Nanobody design against quinol monooxygenase YgiN

Target, bacterial quinol monooxygenase YgiN: MIIVSGHLRVHPHDRDRFLELSRPAVSAARTTAGSHDFAVSADPVDDDRVNIYERWADRDTLEAFRGDGPSDDIAALIANAEIQEFTTVPSDARG

Starting nanobody, numbered sequentially along the chain: QVKLEESGGGSVQAGGSLRLSCAASGHIDGYYLMGWFRQVPGKEREGVARIRVGKDTTWYADSVRDRFTISQDNAKNTVYLQMNSLKLEDTAIYYCTLTNFRRSSNNYITFVWGQGTQVTVSS

Predicted structure:
Amino acid sequence: MIIVSGHLRVHPHDRDRFLELSRPAVSAARTTAGSHDFAVSADPVDDDRVNIYERWADRDTLEAFRGDGPSDDIAALIANAEIQEFTTVPSDARG
Amino acid sequence: QVKLEESGGGSVQAGGSLRLSCAASGHIDGYYLMGWFRQVPGKEREGVARIRVGKDTTWYADSVRDRFTISQDNAKNTVYLQMNSLKLEDTAIYYCTLTNFRRSSNNYITFVWGQGTQVTVSS
Repeated sequence: MIIVSGHLRVHPHDRDRFLELSRPAVSAARTTAGSHDFAVSADPVDDDRVNIYERWADRDTLEAFRGDGPSDDIAALIANAEIQEFTTVPSDARG
Repeated sequence: QVKLEESGGGSVQAGGSLRLSCAASGHIDGYYLMGWFRQVPGKEREGVARIRVGKDTTWYADSVRDRFTISQDNAKNTVYLQMNSLKLEDTAIYYCTLTNFRRSSNNYITFVWGQGTQVTVSS
């Protein structure tokens, strides 16, 4: 299982537009087989920050959804990114 | 590992023109954009112009639309910013940037910044 976690920076004036432009991708991710969670959220403290959380069954599902990347109009608004991926170990493996 | 080489800044009178260049070197996989942000001292960096490398899709800030033109030379991995009808408010440090969206990476989005190029517009 893969967790994608972190944040993006956008200009404060662009954040609402970024979230609106992101709606189709969020909806599509939440209906994709192998997607367990997908969130793109405004930060309550920093007005230039968008928080990212994704959870995927496996890397193949994640990579298929990513395709060729975000639309050009979304990508152009991103001023910085600090996003990491984590491969999870099942809790019952500690047995 | 991607490096950006910037050139083309300087001083010009209002109404004049300058052309910035930025060449990328190193290995770049997948979907990426190149372009410029600018920063006036004491203010946040703001996007100026971005281009999808390998395609004609461009983006411009409203403040520079119709005055600035971004273009690319893919054989040289170089982008250019033609800045026409320059105004006093265009005075800033201009940073070339590269944003890479990588399908198979722990770091899905990487951001590379150039060293910055001063542009000064005087009356």

Every structure and binding outcome here is a computed prediction rather than a measurement.

1. Problem: What is the net effect of W59I/F111G on binding? Solution: A large predicted loss. In the starting design, our first baseline, binder Trp59 rests on target Ala76 and Leu77, while binder Phe111 covers target Ile78, Ala79 and Asn80. The variant cannot be placed reliably on the target. Removing both rings probably costs nonpolar packing, but their shares cannot be separated.

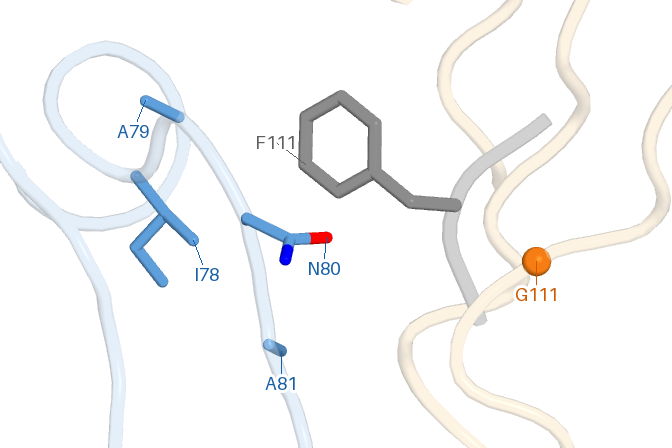
F111G beside target Ile78, Ala79, Asn80 and Ala81, with the old side chain gray, the new residue orange and target residues blue. These views use one predicted model apiece and draw its polar contacts as dashes; the text follows the consensus of the predictions, so the two can differ.

2. Problem: Does Y31L/R50Y help, hurt or make no difference? Solution: It hurts predicted binding badly. Binder Tyr31 lies against target Asp68, Gly69, Pro70 and Ala75, hydrogen bonding to Asp72 and the Pro70 backbone. Binder Arg50 bonds to the target backbone at Ala76 and Ile78. No dependable bound structure emerges, perhaps because the replacements cannot reproduce those bonds.

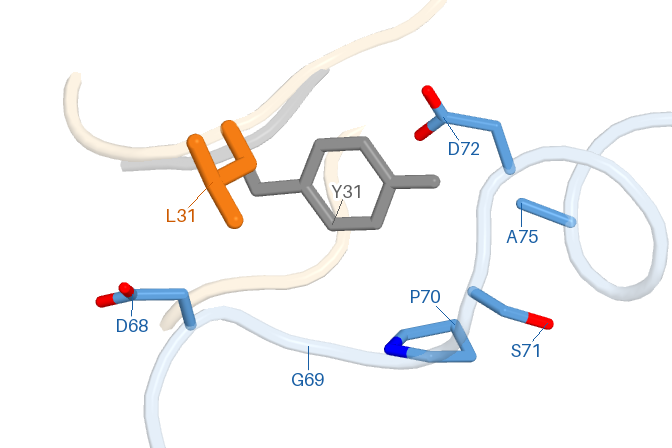
Y31L laid onto the baseline pose, near target Asp68, Pro70, Asp72 and Ala75.

3. Problem: Is I109E an upgrade? Solution: No, it is a steep predicted downgrade. Binder Ile109 sits against target Ala81, and this swap alone leaves the binding position uncertain. A likely reason is the cost of burying a charged carboxylate against nonpolar surface.

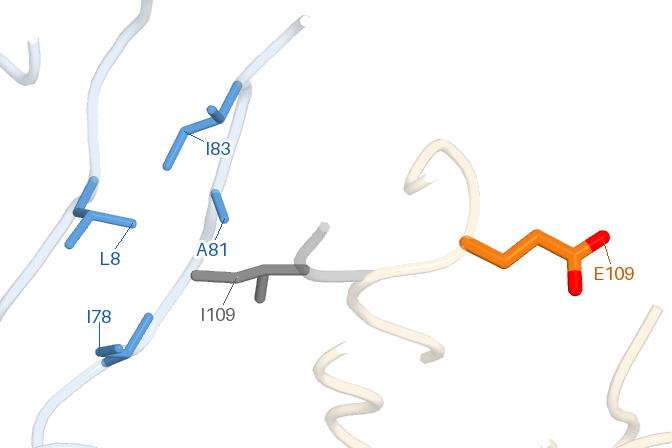
I109E laid onto the baseline pose, near target Leu8, Ile78, Ala81 and Ile83.

4. Problem: Does F101L/N106Y make the binder stick better? Solution: No, predicted binding is far worse. Binder Phe101 spans target Pro70, Ala75 and Ile78, whereas binder Asn106 only grazes the target. Losing the ring may matter, but with two swaps and no trustworthy pose, the cause stays open.

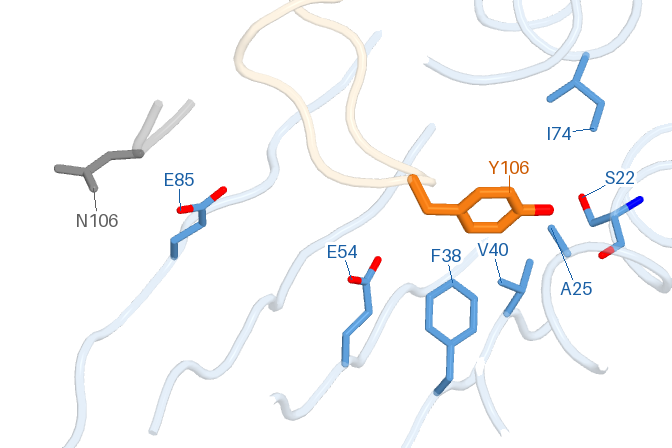
N106Y laid onto the baseline pose, with target residues including Phe38, Glu54 and Glu85.

5. Problem: What is the net effect of F101K/R103Y? Solution: A loss in predicted binding. Binder Arg103 lies along target Glu63 and Gly67 and makes backbone-mediated hydrogen bonds with Arg66 and Gly67. Tyrosine may disturb these, while lysine brings charge to binder Phe101's nonpolar site. The variant's placement is too uncertain to confirm either idea.

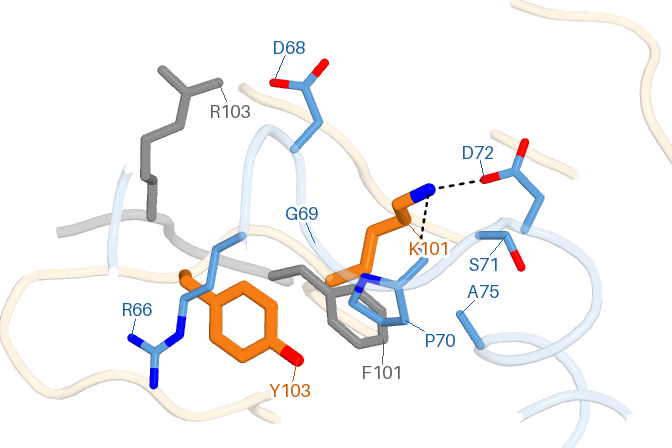
F101K/R103Y with target residues including Arg66, Asp68, Pro70 and Ala75.

6. Problem: Is F101M/S105P helpful, harmful or neutral? Solution: Harmful to predicted binding. Binder Met101 keeps target Pro70 and Ala75 but misses Ile78. Binder position 105 is peripheral before and after, though it stops brushing target Arg66. Poorer packing or proline's constraint on the CDR3 loop could be responsible.

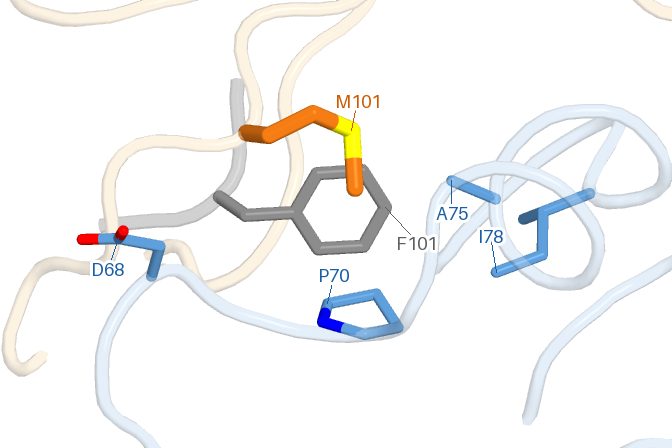
F101M beside target Asp68, Pro70, Ala75 and Ile78.

7. Problem: Is Y31L/R50V an upgrade? Solution: No, it is a major predicted downgrade, with no reliable pose. Neither new side chain can make the hydrogen bonds of binder Tyr31 and Arg50. This variant shares Y31L with variant 2, but both also remove Arg50, so neither loss is isolated.

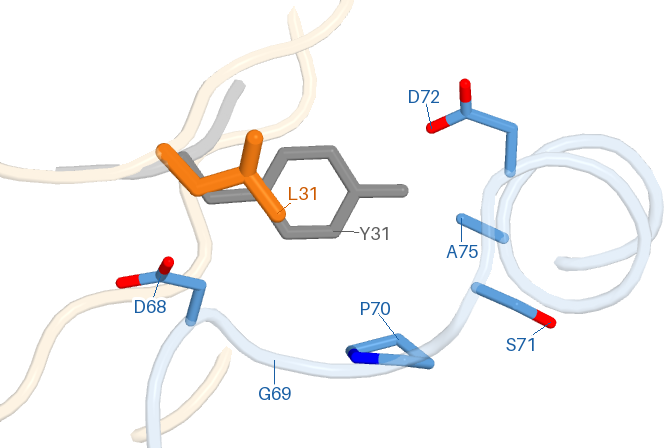
Y31L with target residues Asp68 through Asp72 and Ala75.

8. Problem: Does S104Y/N106K tighten binding? Solution: Yes, predicted binding improves, and this becomes the baseline. Binder position 104 trades a hydrogen bond to target Glu63 for ring packing on it, while binder position 106 stays peripheral. Elsewhere, binder Arg103 gains a hydrogen bond to the target Glu63 backbone, and binder Glu46 meets target His11. These gains may outweigh a new, potentially repulsive approach of binder Glu44 to target Asp48. Neither swap can take sole credit.

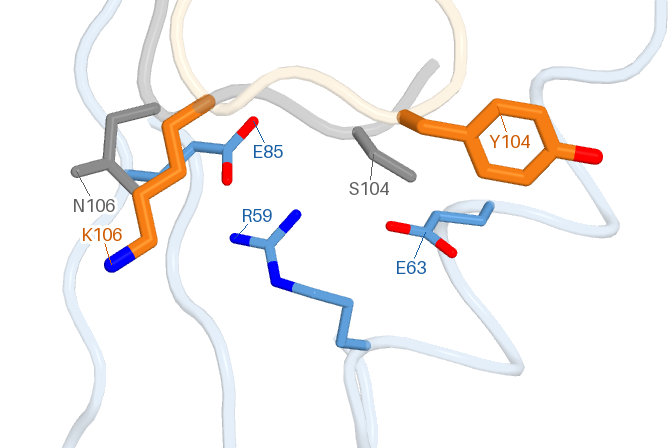
S104Y/N106K beside target Arg59, Glu63 and Glu85.

9. Problem: What does L33R/R52K do to binding overall? Solution: It brings a large predicted loss. Binder Leu33 covers target Ala75 and Ala76, and binder Arg52 forms a salt bridge with target Asp72. The variant has no convincing placement. Arginine probably suits the alanine patch poorly, and lysine, though still positive, may miss the original bridge geometry.

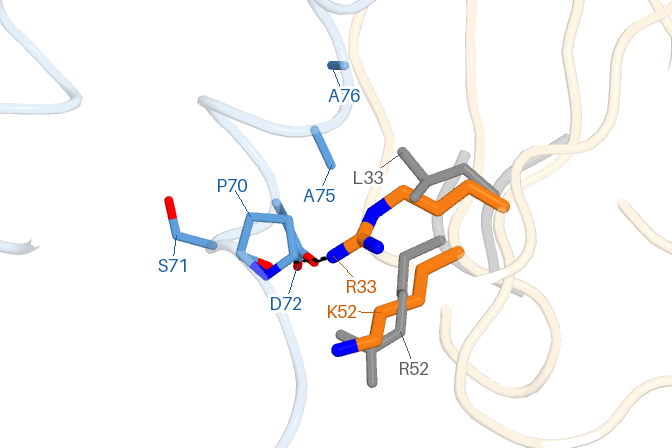
L33R/R52K near target Pro70, Asp72, Ala75 and Ala76.

10. Problem: Does W59V/R103N help, hurt or change nothing? Solution: It sharply hurts predicted binding. In this baseline, binder Trp59 reaches target Asp72, Asp73 and Ala76; valine reaches only Ala76. Binder Asn103 loses arginine's hold on target Glu63 and Gly67. Binder Tyr104 also leaves target Glu63, and binder Phe111 leaves target Ala81, suggesting that the shorter side chains loosen the wider interface.

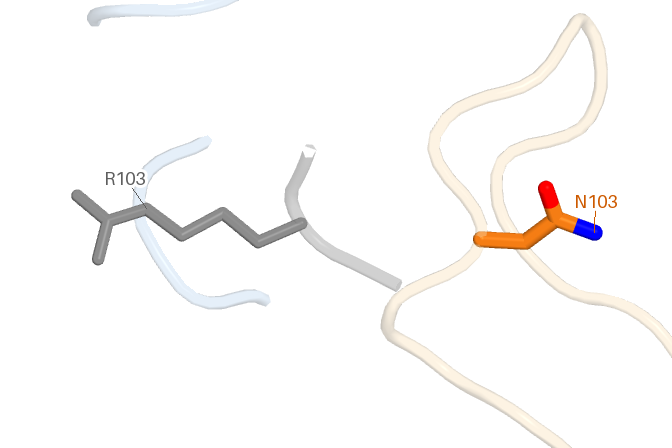
R103N with the baseline binder laid onto the variant's pose, and no target residue near enough to draw.

11. Problem: Is T57R/R103K an upgrade? Solution: No, it is a predicted downgrade. Binder Arg57 keeps threonine's contact with target Asp72 and adds a salt bridge to Asp73. However, binder Lys103 settles on target Arg66 and Gly67, giving up the packing and hydrogen bond at Glu63. Binder Glu46 and Phe111 lose target His11 and Ala81, respectively. The new bridge apparently cannot offset these losses.

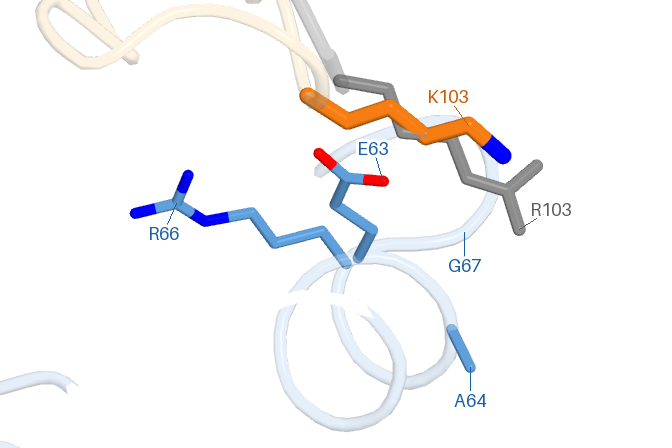
R103K beside target Glu63, Ala64, Arg66 and Gly67.

12. Problem: Does T57Y/F111M make the binder hold on better? Solution: Yes, predicted binding improves, and both swaps join the baseline. Where threonine touches only target Asp72, binder Tyr57 covers target Asp72, Asp73 and Ala76 and hydrogen bonds to Asp73. Binder Met111 keeps only Ala79 of the target stretch Ile78 to Ala81, and binder Tyr31, Glu46 and Arg52 also shed some packing. Tyrosine's broader reach may compensate, although neither swap is tested alone.

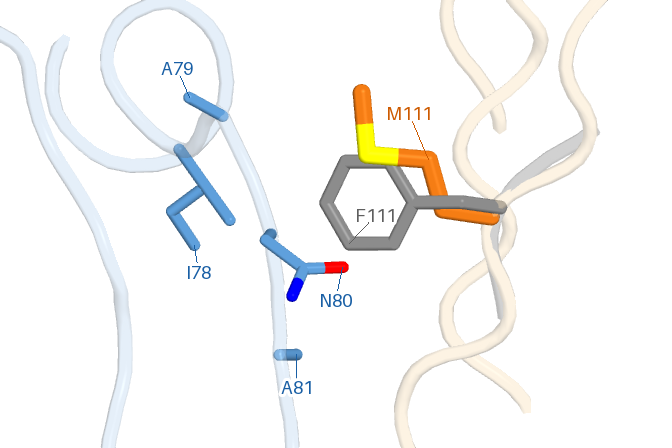
F111M beside target Ile78, Ala79, Asn80 and Ala81.

13. Problem: What is the net effect of K106R? Solution: Essentially none is predicted, so the baseline keeps lysine. Binder Lys106 merely skims target Arg59 and Glu85. Arginine puts its positive charge near target Arg59, but this edge position seems to tolerate that.

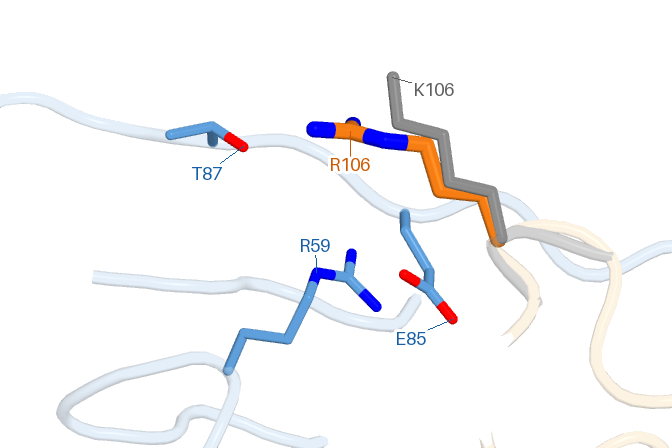
K106R near target Arg59, Glu85 and Thr87.

14. Problem: Is T99L helpful, harmful or neutral? Solution: It helps predicted binding and enters the baseline. Binder Thr99 has no lasting target contact, whereas leucine reaches target Ile78. Binder Phe101 gives up that same residue, and binder Tyr31 loses its bond to the target Pro70 backbone. The gain belongs to this single swap, probably through better nonpolar packing.

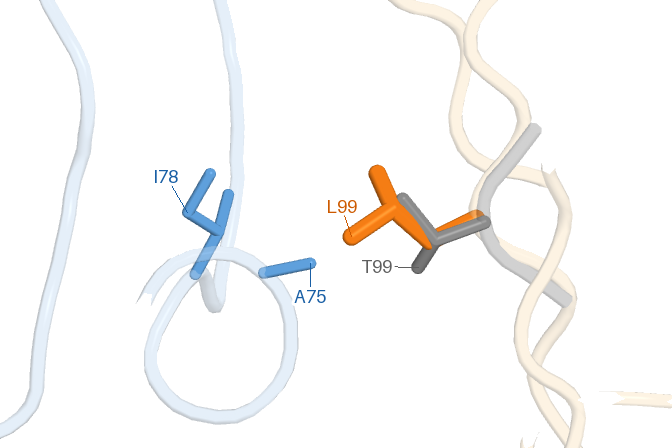
T99L beside target Ala75 and Ile78.

15. Problem: Is R52N/I109F an upgrade? Solution: No, it is a severe predicted downgrade. Binder position 52 exchanges its salt bridge with target Asp72 for hydrogen bonds to the target backbone at Ala75 and Ile78. Binder Phe109 keeps target Ala81 and adds Pro70. The binder shifts, however, and its Arg103 loses the bond to target Glu63. The new contacts may reflect a poorer overall fit.

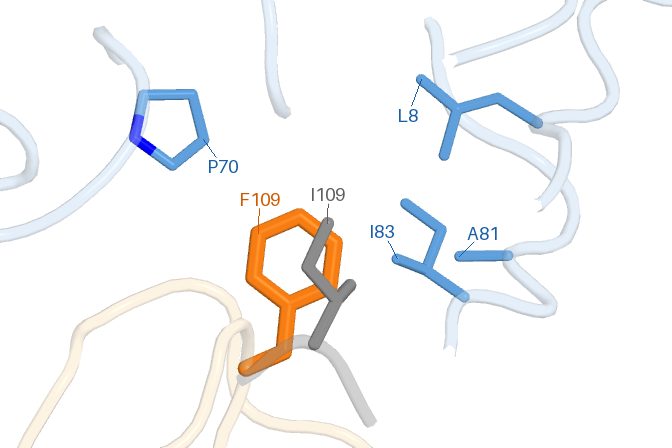
I109F near target Leu8, Pro70, Ala81 and Ile83.

16. Problem: Does Y57E/Y104Q strengthen binding? Solution: No, predicted binding is much weaker. Binder Glu57 loses target Asp73 and Ala76 and sets a negative charge against Asp72, probably causing repulsion. Binder Gln104 still touches target Glu63, but binder Arg103 loses its hydrogen bond there. Binder Tyr31 also stops packing against target Asp72.

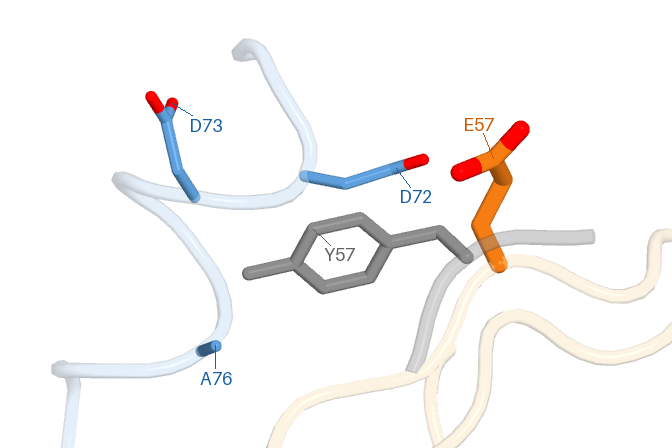
Y57E beside target Asp72, Asp73 and Ala76.

17. Problem: What does W59L/L99R do to binding overall? Solution: It causes a large predicted loss, so the baseline stands. Binder Trp59 covers target Ala76 and Leu77, and binder Leu99 meets target Ile78. A smaller side chain and a new charge plausibly suit this nonpolar stretch poorly, though there is no reliable pose to show it.

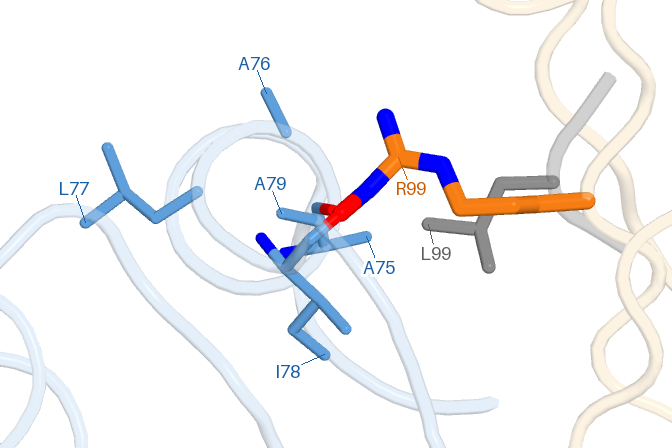
L99R with target residues Ala75 through Ala79.

The best design is variant 14, which carries T57Y/T99L/S104Y/N106K/F111M. Its interface is modelled with confidence, and it is predicted to bind far better than the start.

Final sequence: QVKLEESGGGSVQAGGSLRLSCAASGHIDGYYLMGWFRQVPGKEREGVARIRVGKDYTWYADSVRDRFTISQDNAKNTVYLQMNSLKLEDTAIYYCTLLNFRRYSKNYITMVWGQGTQVTVSS

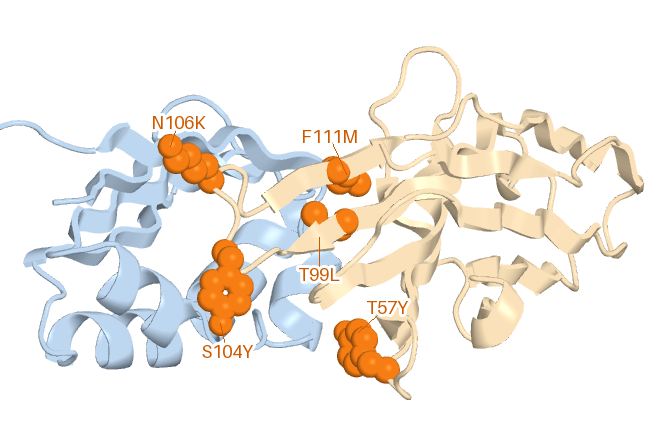
The final complex, with the target pale blue, the binder pale orange and side chains that differ from the start as orange spheres.

What does YgiN want from a binder? The predictions favor nonpolar cover over target Pro70 and the stretch from Ala75 to Ala81, supplied by binder Leu33, Phe37, Trp59, Leu99, Phe101, Ile109 and Met111. Single swaps give the clearest evidence: leucine is favored over threonine at 99, and isoleucine strongly over glutamate at 109.

Around that patch, the predictions favor tyrosine and arginine facing the target's acids. Binder Tyr31, Arg52 and Tyr57 engage the target's Asp72 and Asp73 pair, while binder Arg103 and Tyr104 engage target Glu63. Binder Arg50 adds hydrogen bonds to the target backbone. These preferences rest on paired swaps and are less certain individually. Peripheral binder position 106 accepts lysine or arginine.

The predictions argue against charge at binder positions 33, 99, 101 and 109, an acid at 57, smaller replacements for Trp59 or Phe101, and swaps that give up the polar contacts of Tyr31, Arg50, Arg52 or Arg103.